The target was small ribosomal subunit protein eS24 from Sulfolobus acidocaldarius.

Target sequence: MSQQIKIKVSDKVEGIVERDIQNNVANRRELYIKLFHIGSGTPSRKELVKAIASTFSTAEDLVVVKKVFTNYGSGISYARVNVYKDKDSLQKLEPQYLIGRDTGQKIKKGGKSAQKQQ

Starting nanobody sequence, numbered sequentially along the chain: QVQLVESGGGLVQAGGSLRLSCAASRYKLGRPITAWFRRAPGKEREFVAAINGPLGFTYYADSVKGRFTISRDHAKNTVSLQMNSLRPEDTAVYYCAINRQAPNPRDEEEYKYWGQGTRVTVSA

This is the structural model for those sequences.
Amino acid sequence: MSQQIKIKVSDKVEGIVERDIQNNVANRRELYIKLFHIGSGTPSRKELVKAIASTFSTAEDLVVVKKVFTNYGSGISYARVNVYKDKDSLQKLEPQYLIGRDTGQKIKKGGKSAQKQQ
Amino acid sequence: QVQLVESGGGLVQAGGSLRLSCAASRYKLGRPITAWFRRAPGKEREFVAAINGPLGFTYYADSVKGRFTISRDHAKNTVSLQMNSLRPEDTAVYYCAINRQAPNPRDEEEYKYWGQGTRVTVSA
């Protein structure tokens, strides 16, 4: 429940969720976020992931920043973000290079050879 | 401190329904993820269902999918578990559990605060 979801990225950068689409087939929320970063530059994808995960009570590795578009000279950016229900859904649908890009970690060896201990 | 109170347990015939509720004290930070776990006699505690409040994602054990529904009650700020088509193997003590975040919502290790449980008995 929220009239308007706000995201505090930093002391100088805030965002507003303008669109929020629940995709039950892909097991994800698809967010379109307007970011205000006047005086501080475009926030990094890592900063966005952290802020979004905190705002939505989820893990950073379930958040994928798809694209960040910045209006030239305006201090306003738009971010397309997917927030996945679970890691399996994310790994099935997101390209390996995007996963590595967002986490700052290299995703190795075709991705399928990695196992998680239970 | 955070306190969790489960309610709605009892005795029911197979095929019947029960609705469990979990009330939690307010958190200091963030919004909770809430889960139900159960322990049958002589067995280990197992995951039943979870809901991420802000995102609305729901998670179910395979054994309860289609029969149980987890939901959030905005009027009471509680989380409920509607249990339909109950079977004798659903007999267990049901526990409510919460945390601010749970990257692996099915894992009991992810949950910091637990209720004392409510007993559900399903007679054949």
């Amino acid at each position: 429940m929220s009239q308007q979801i706000k995201i505090k990225v930093s002391d100088k950068v805030e965002g507003i969720v303008e669109r929020d689409i629940q995709n039950n087939v892909a097991n994800r929320r698809e967010l379109y976020i307007k970011l205000f970063h006047i005086g501080s530059g475009t926030p990094s994808r890592k900063e966005l992931v952290k802020a979004i995960a905190s705002t939505f009570s989820t893990a950073e590795d379930l958040v994928v920043v798809k694209k960040v578009f910045t209006n030239y000279g305006s201090g306003i950016s738009y971010a397309r973000v997917n927030v996945y229900k679970d890691k399996d859904s994310l790994q099935k649908l997101e390209p390996q290079y995007l996963i590595g890009r967002d986490t700052g970690q290299k995703i190795k060896k075709g991705g399928k050879s990695a196992q998680k201990q239970q | 401190q955070v306190q969790l109170v489960e309610s709605g347990g009892g005795l029911v015939q197979a095929g019947g329904s029960l609705r469990l509720s979990c009330a939690a004290s307010r958190y200091k930070l963030g919004r909770p993820i809430t889960a139900w776990f159960r322990r049958a006699p002589g067995k280990e505690r197992e995951f039943v269902a979870a809901i991420n409040g802000p995102l609305g994602f729901t998670y179910y054990a395979d054994s309860v999918k289609g029969r149980f529904t987890i939901s959030r009650d905005h009027a009471k700020n509680t989380v409920s578990l509607q249990m339909n088509s109950l079977r004798p193997e659903d007999t267990a003590v049901y526990y409510c559990a919460i945390n601010r975040q749970a990257p692996n919502p099915r894992d009991e290790e992810e949950y910091k605060y637990w209720g004392q449980g409510t007993r559900v008995t399903v007679s054949a």

All structures and binding effects here are computed predictions that only experiments could confirm.

The first candidate carried P103W in the binder's CDR3 loop, where the proline had rested against target A59. The predicted effect was a far looser hold on the target, and the starting design was kept. The tryptophan variant could not be placed reliably on the target. A large indole may not have fitted where the compact proline ring did, or the loop may have needed proline's rigidity.

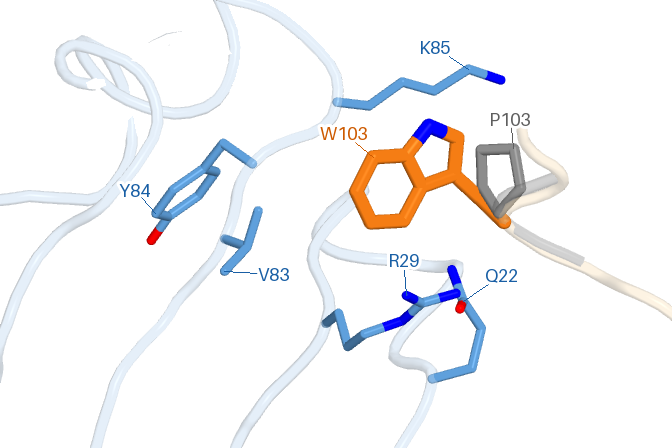
P103W near target Q22, R29, V83, Y84 and K85, with the old binder laid onto the new pose, the old side chain gray, the new one orange and target residues blue. These views use one predicted model apiece and draw its polar contacts as dashes; the text counts only contacts that most of the models share.

The next change, also in CDR3, was Q101Y. The glutamine had touched target S57 and hydrogen-bonded to the backbone of target T58. Carrying Q101Y, the binder formed a stronger predicted interaction than the starting design, and this candidate became the best design so far. The tyrosine lay against target S54, so its broad ring may have helped by reaching the neighboring helix.

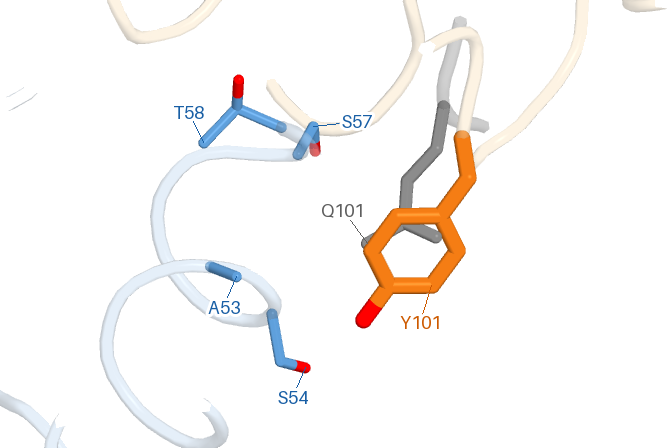
Q101Y beside target A53, S54, S57 and T58.

Y101I then replaced that ring, and its contact with target S54, with a branched aliphatic side chain. With Y101I in place, modelled binding was weaker than for the best design so far, and tyrosine stayed. The isoleucine touched target T58 instead. Binder N52 lost its hydrogen bonds to the backbone of target F56 and S57, while binder F57 traded target N27 for Q22. The cost may therefore have come from a shift across the wider interface.

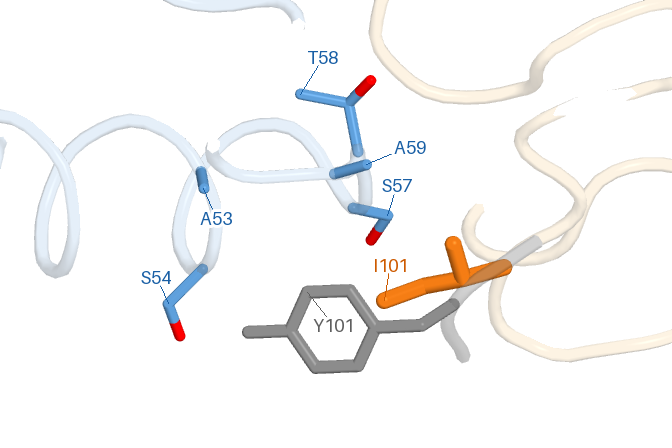
Y101I with target A53, S54, S57, T58 and A59.

P32N altered a CDR1 proline that had no consistent contact with the target. The takeaway for P32N was that predicted binding improved, and it was carried forward with Q101Y. The asparagine made no consistent contact either, so direct interactions did not explain the gain. Removing proline frees the backbone and restores an amide hydrogen, which may have let the loop settle differently.

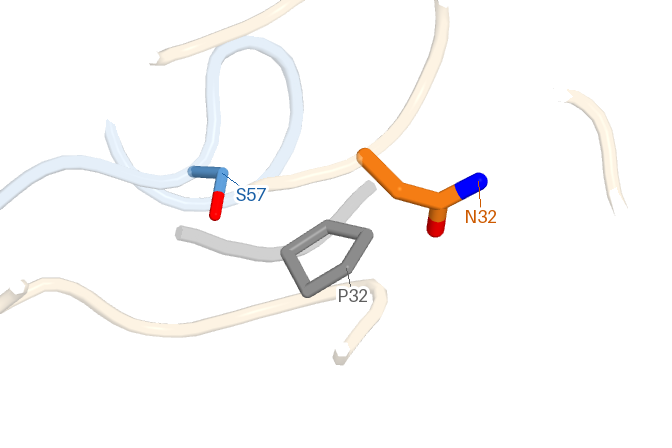
P32N shown with target S57.

In CDR2, L55V shortened a leucine that had nestled among target R29, F56, T58 and V83 while its backbone hydrogen-bonded to R29. The prediction was that, should L55V be made, recognition of the target would deteriorate sharply, and the change was dropped. No dependable bound arrangement emerged. Valine branches closer to the backbone than leucine and probably could not fill this largely nonpolar patch in the same way.

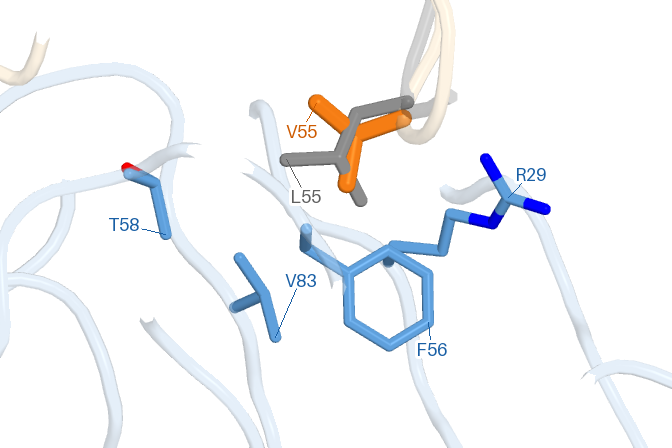
L55V among target R29, F56, T58 and V83.

Y101L returned to the CDR3 tyrosine, which by now touched target S54 and S57 and hydrogen-bonded to the backbone of target T58. The change was essentially neutral for predicted binding and was not adopted. Leucine lay against target S57 and T58. Binder I33 and A102 lost contact with target S57, and binder P103 with target T58, but binder R31 and P54 gained contacts with S57, and binder R100 bonded to the backbone of target S54. These exchanges may have roughly cancelled.

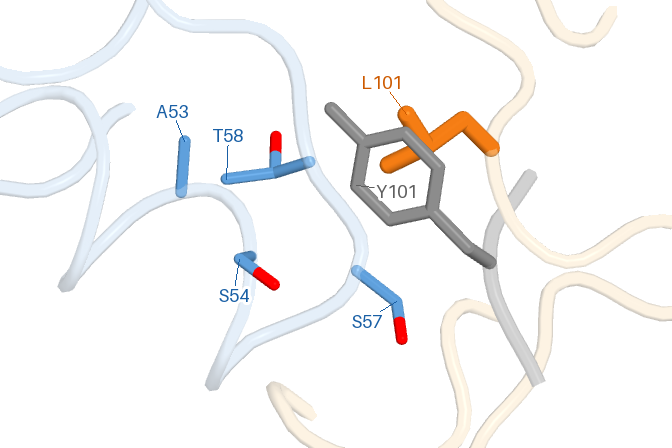
Y101L beside target A53, S54, S57 and T58.

Y101I was tried again, now alongside P32N, removing the same tyrosine contacts with target S54, S57 and T58. The computed hold on the target was neither tighter nor looser, so tyrosine remained. Isoleucine touched target S57, and binder R31, P54 and R100 gained the contacts seen with leucine, perhaps offsetting losses at binder F57, A102 and P103. The contrast with the earlier isoleucine candidate suggested that the effect depended on the surrounding loops.

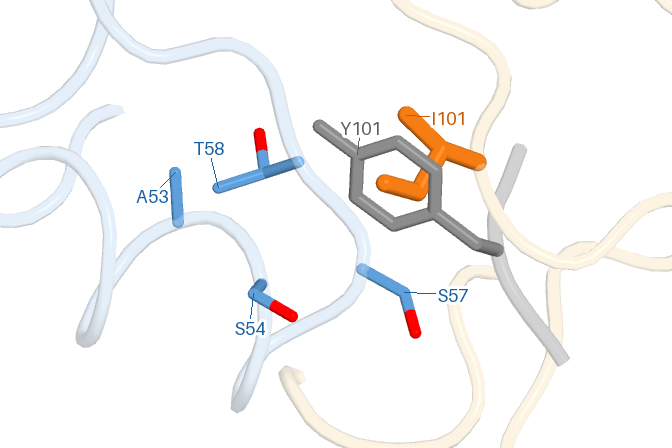
Y101I near target A53, S54, S57 and T58.

Y59F removed the hydroxyl from a CDR2 tyrosine that had leaned on target K85 and hydrogen-bonded to its backbone. Carrying Y59F, the binder formed a modelled interaction that roughly matched that of the best design so far, which was retained. Phenylalanine lost the hydrogen bond but stayed against K85, while binder Y101 shifted its packing from target S54 to T58. The ring, which can lie along the methylene groups of a lysine, appeared to matter more than the hydroxyl.

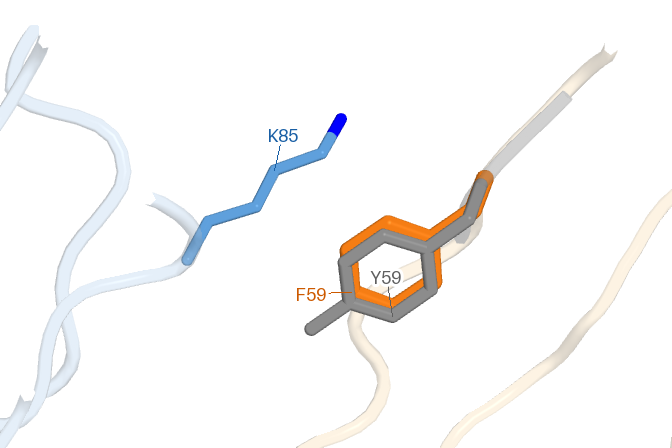
Y59F beside target K85.

I33V trimmed a CDR1 isoleucine that had been in contact with target S57. With I33V in place, binding was predicted to be stronger than for the best design so far, and the change joined P32N and Q101Y. The valine only grazed S57, so added contact was not the explanation. A smaller side chain with the same branching may have left more room for the target loop.

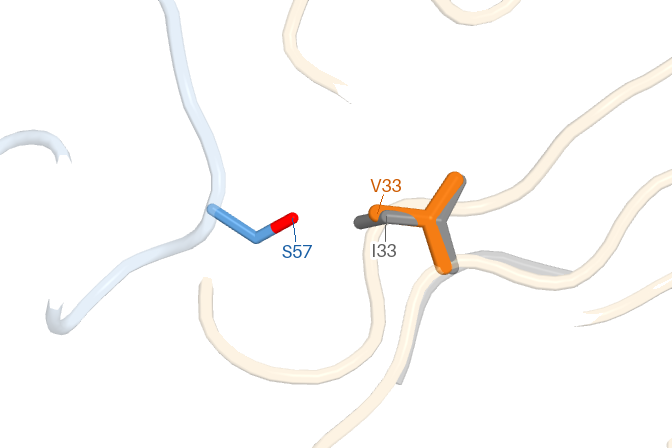
I33V next to target S57.

Y101Q put the original glutamine back in place of the tyrosine, which still touched target S54 and S57 and bonded to the backbone of target T58. The takeaway here was that computed binding held steady, and tyrosine was kept. Glutamine met target S54 and hydrogen-bonded to its backbone, while binder A102 lost its backbone bond to target S57. Tyrosine's earlier advantage was no longer apparent, possibly because the altered CDR1 let glutamine find a useful arrangement of its own.

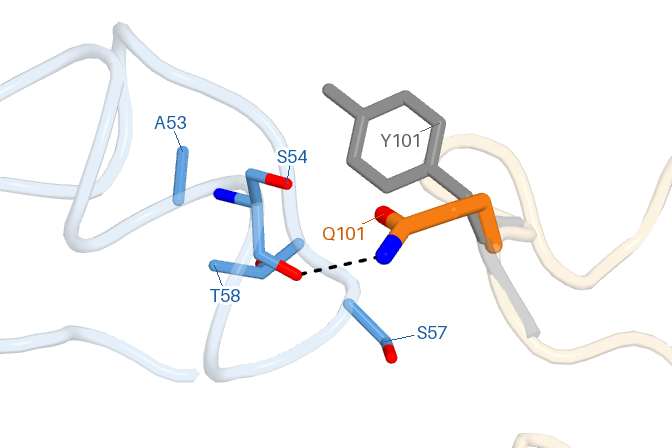
Y101Q with target A53, S54, S57 and T58.

P54D introduced a negative charge into CDR2, where the proline had rested on target F56 and made a backbone hydrogen bond to target R29. Were P54D made, recognition of the target was expected to deteriorate slightly, so proline stayed. Aspartate preserved those contacts. Binder R31 and R100 gained bonds to the backbone of target T55, and binder F57 reached target V83, but binder Y101 lost its bond to target T58. A carboxylate may have been a somewhat poorer neighbor for the aromatic F56.

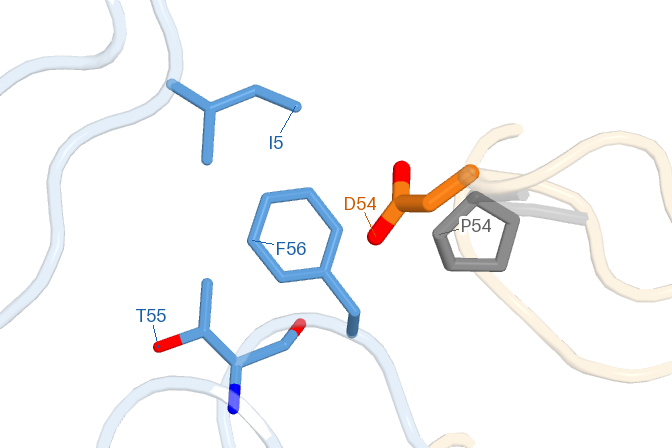
P54D near target I5, T55 and F56.

Y101I was next made with both P32N and I33V present, again displacing the tyrosine from target S54, S57 and T58. The change hurt predicted binding and was set aside. Isoleucine touched target S57 and T58 without the hydrogen bond. Binder A102 and P103 lost contacts, while binder R31, P54 and R100 gained them. Much the same exchange had accompanied the neutral isoleucine candidate, so the contacts did not account for the difference.

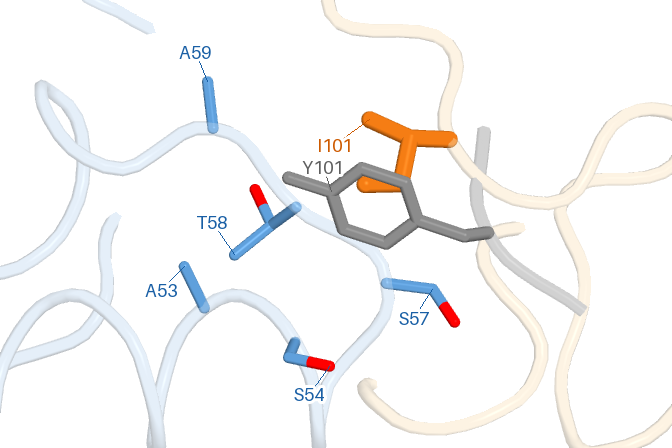
Y101I alongside target A53, S54, S57, T58 and A59.

Y59E placed an acidic side chain where the CDR2 tyrosine had lain against target K85 and bonded to its backbone. The modelled hold on the target became far looser, and the change was rejected. Although glutamate can pair with lysine, it found no lasting contact. Binder T58 also lost its backbone bond to K85, and binder F57 and Y101 lost contacts with target N27 and T58, respectively. Together with Y59F, this suggested that the aromatic ring supported this edge of the interface in a way an opposite charge could not.

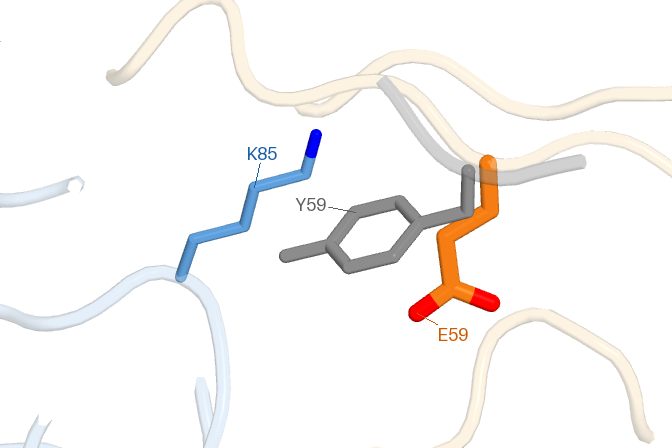
Y59E shown with target K85.

P103K put a long, charged side chain in place of the CDR3 proline, then seated against target T58 and A59. Carrying P103K, the binder formed a far weaker predicted interaction than the best design so far, and proline was retained. Lysine merely brushed target S57, T58 and A59. Binder Y59 also lost its hold on target K85, and binder Y101 left target S54. Since tryptophan had fared badly too, the position probably depended on proline's compact shape or constrained backbone.

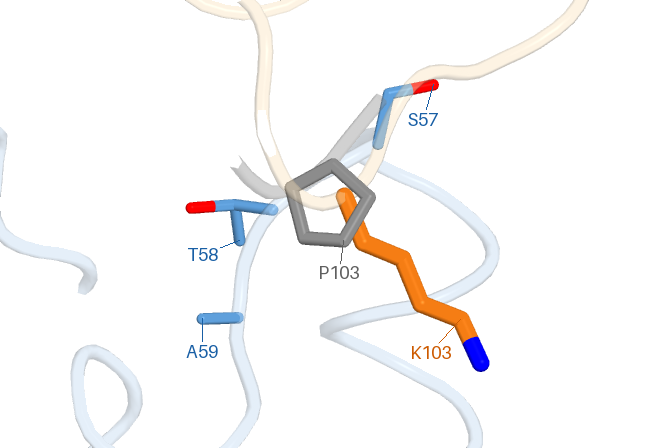
P103K near target S57, T58 and A59.

K28N removed a positive charge from CDR1, at a lysine with no persistent target contact. With K28N in place, computed binding was slightly stronger, and this candidate became the best design so far. The asparagine likewise stayed clear of the target, while binder F57 gained contact with target Q22 and lost it with target Y84. Any benefit was presumably indirect, and the contacts offered no clear cause.

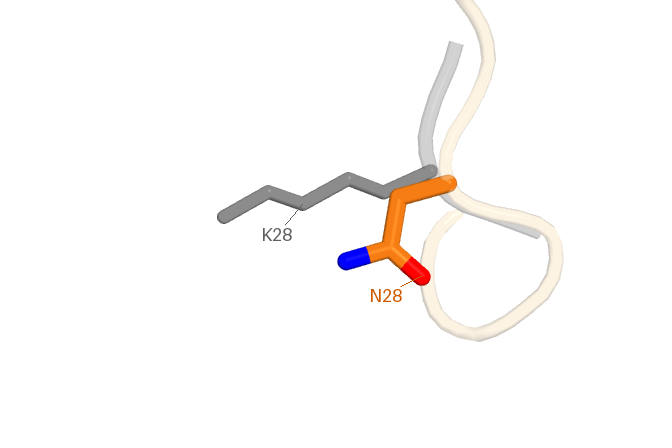
K28N, with no target residue close enough to be drawn.

L55V was tried in this updated binder, where the leucine touched target R29, F56 and V83 and made a backbone hydrogen bond to R29. The takeaway was that predicted binding deteriorated greatly, and leucine stayed. Valine kept the same partners, but binder Y59 lost its bond to target K85, binder F57 exchanged target Q22 for V83 and Y84, and binder R100 gained a bond to target S54. These shifts did not readily explain so large a loss, though valine may have fitted its neighbors less snugly.

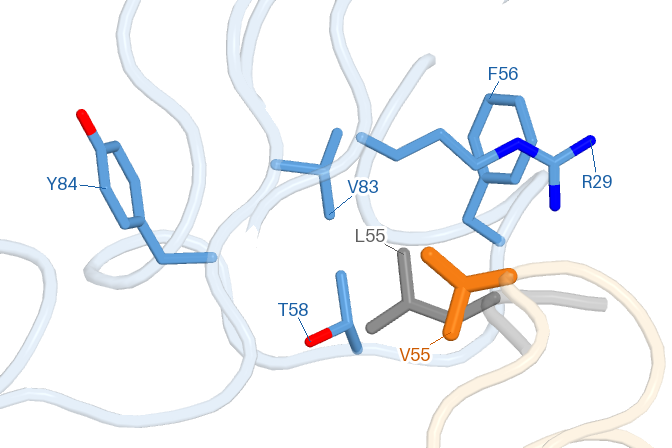
L55V among target R29, F56, T58, V83 and Y84.

N52L exchanged a CDR2 amide for a hydrocarbon of similar size. The asparagine had hydrogen-bonded to the backbone of target F56 and S57. Should N52L be made, recognition of the target was predicted to deteriorate severely, so asparagine was kept. The variant had no trustworthy position on the target. Leucine's side chain cannot form hydrogen bonds and would probably have left these backbone groups without a polar partner.

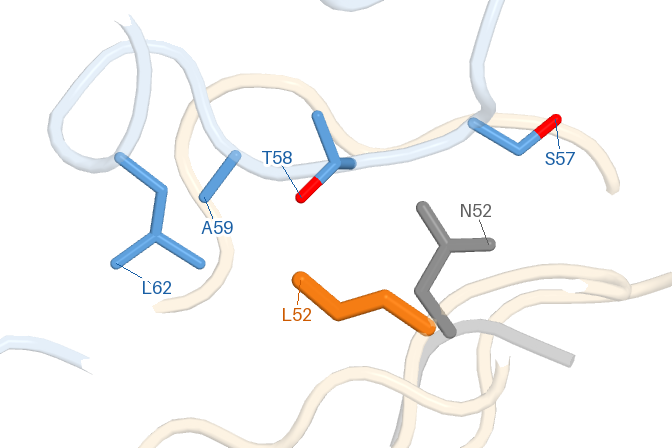
N52L near target S57, T58, A59 and L62, with the old binder laid onto the new pose.

The best design overall combined K28N, P32N, I33V and Q101Y. It was predicted to bind far better than the starting nanobody, and its interface was modelled with moderate confidence.

Final sequence: QVQLVESGGGLVQAGGSLRLSCAASRYNLGRNVTAWFRRAPGKEREFVAAINGPLGFTYYADSVKGRFTISRDHAKNTVSLQMNSLRPEDTAVYYCAINRYAPNPRDEEEYKYWGQGTRVTVSA

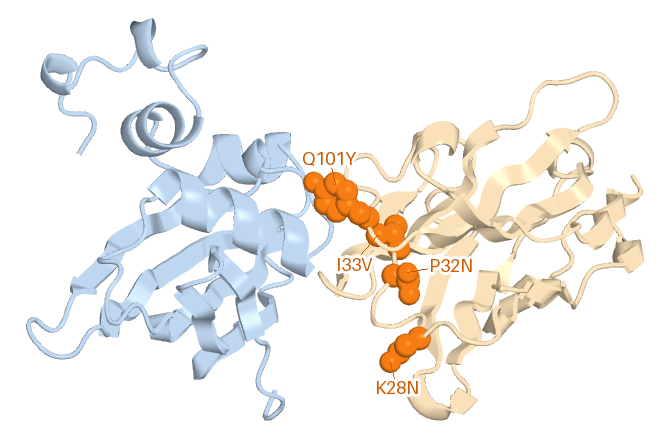
The whole final complex, with the target pale blue, the binder pale orange and the side chains that differ from the start as orange spheres.

For this target, the predictions favored an interface carried by CDR2 and CDR3. In CDR2, they called for asparagine at binder position 52 to bond to the backbone of target F56 and S57, leucine at 55 against target R29, F56 and V83, and an aromatic ring at 59 against target K85, with the hydroxyl optional. Proline was mildly preferred to aspartate at 54. Binder F57 lay against target Q22, N27, R28 and K85, flanked by backbone hydrogen bonds from binder G56 and T58, although these binder positions were never varied.

In CDR3, the predictions favored proline at 103 against target T58 and A59, while the backbone of binder R100 and A102 bonded to target S57. Binder position 101 was more tolerant: tyrosine was never surpassed, but glutamine, leucine and isoleucine each matched it in some setting. In CDR1, asparagine at 32, valine at 33 and, more weakly, asparagine at 28 were favored despite little or no direct contact. The changes to avoid, by these predictions, were a nonpolar replacement for binder N52, valine in place of L55, an acid in place of the ring at 59, and a bulky or long, charged side chain in place of P103.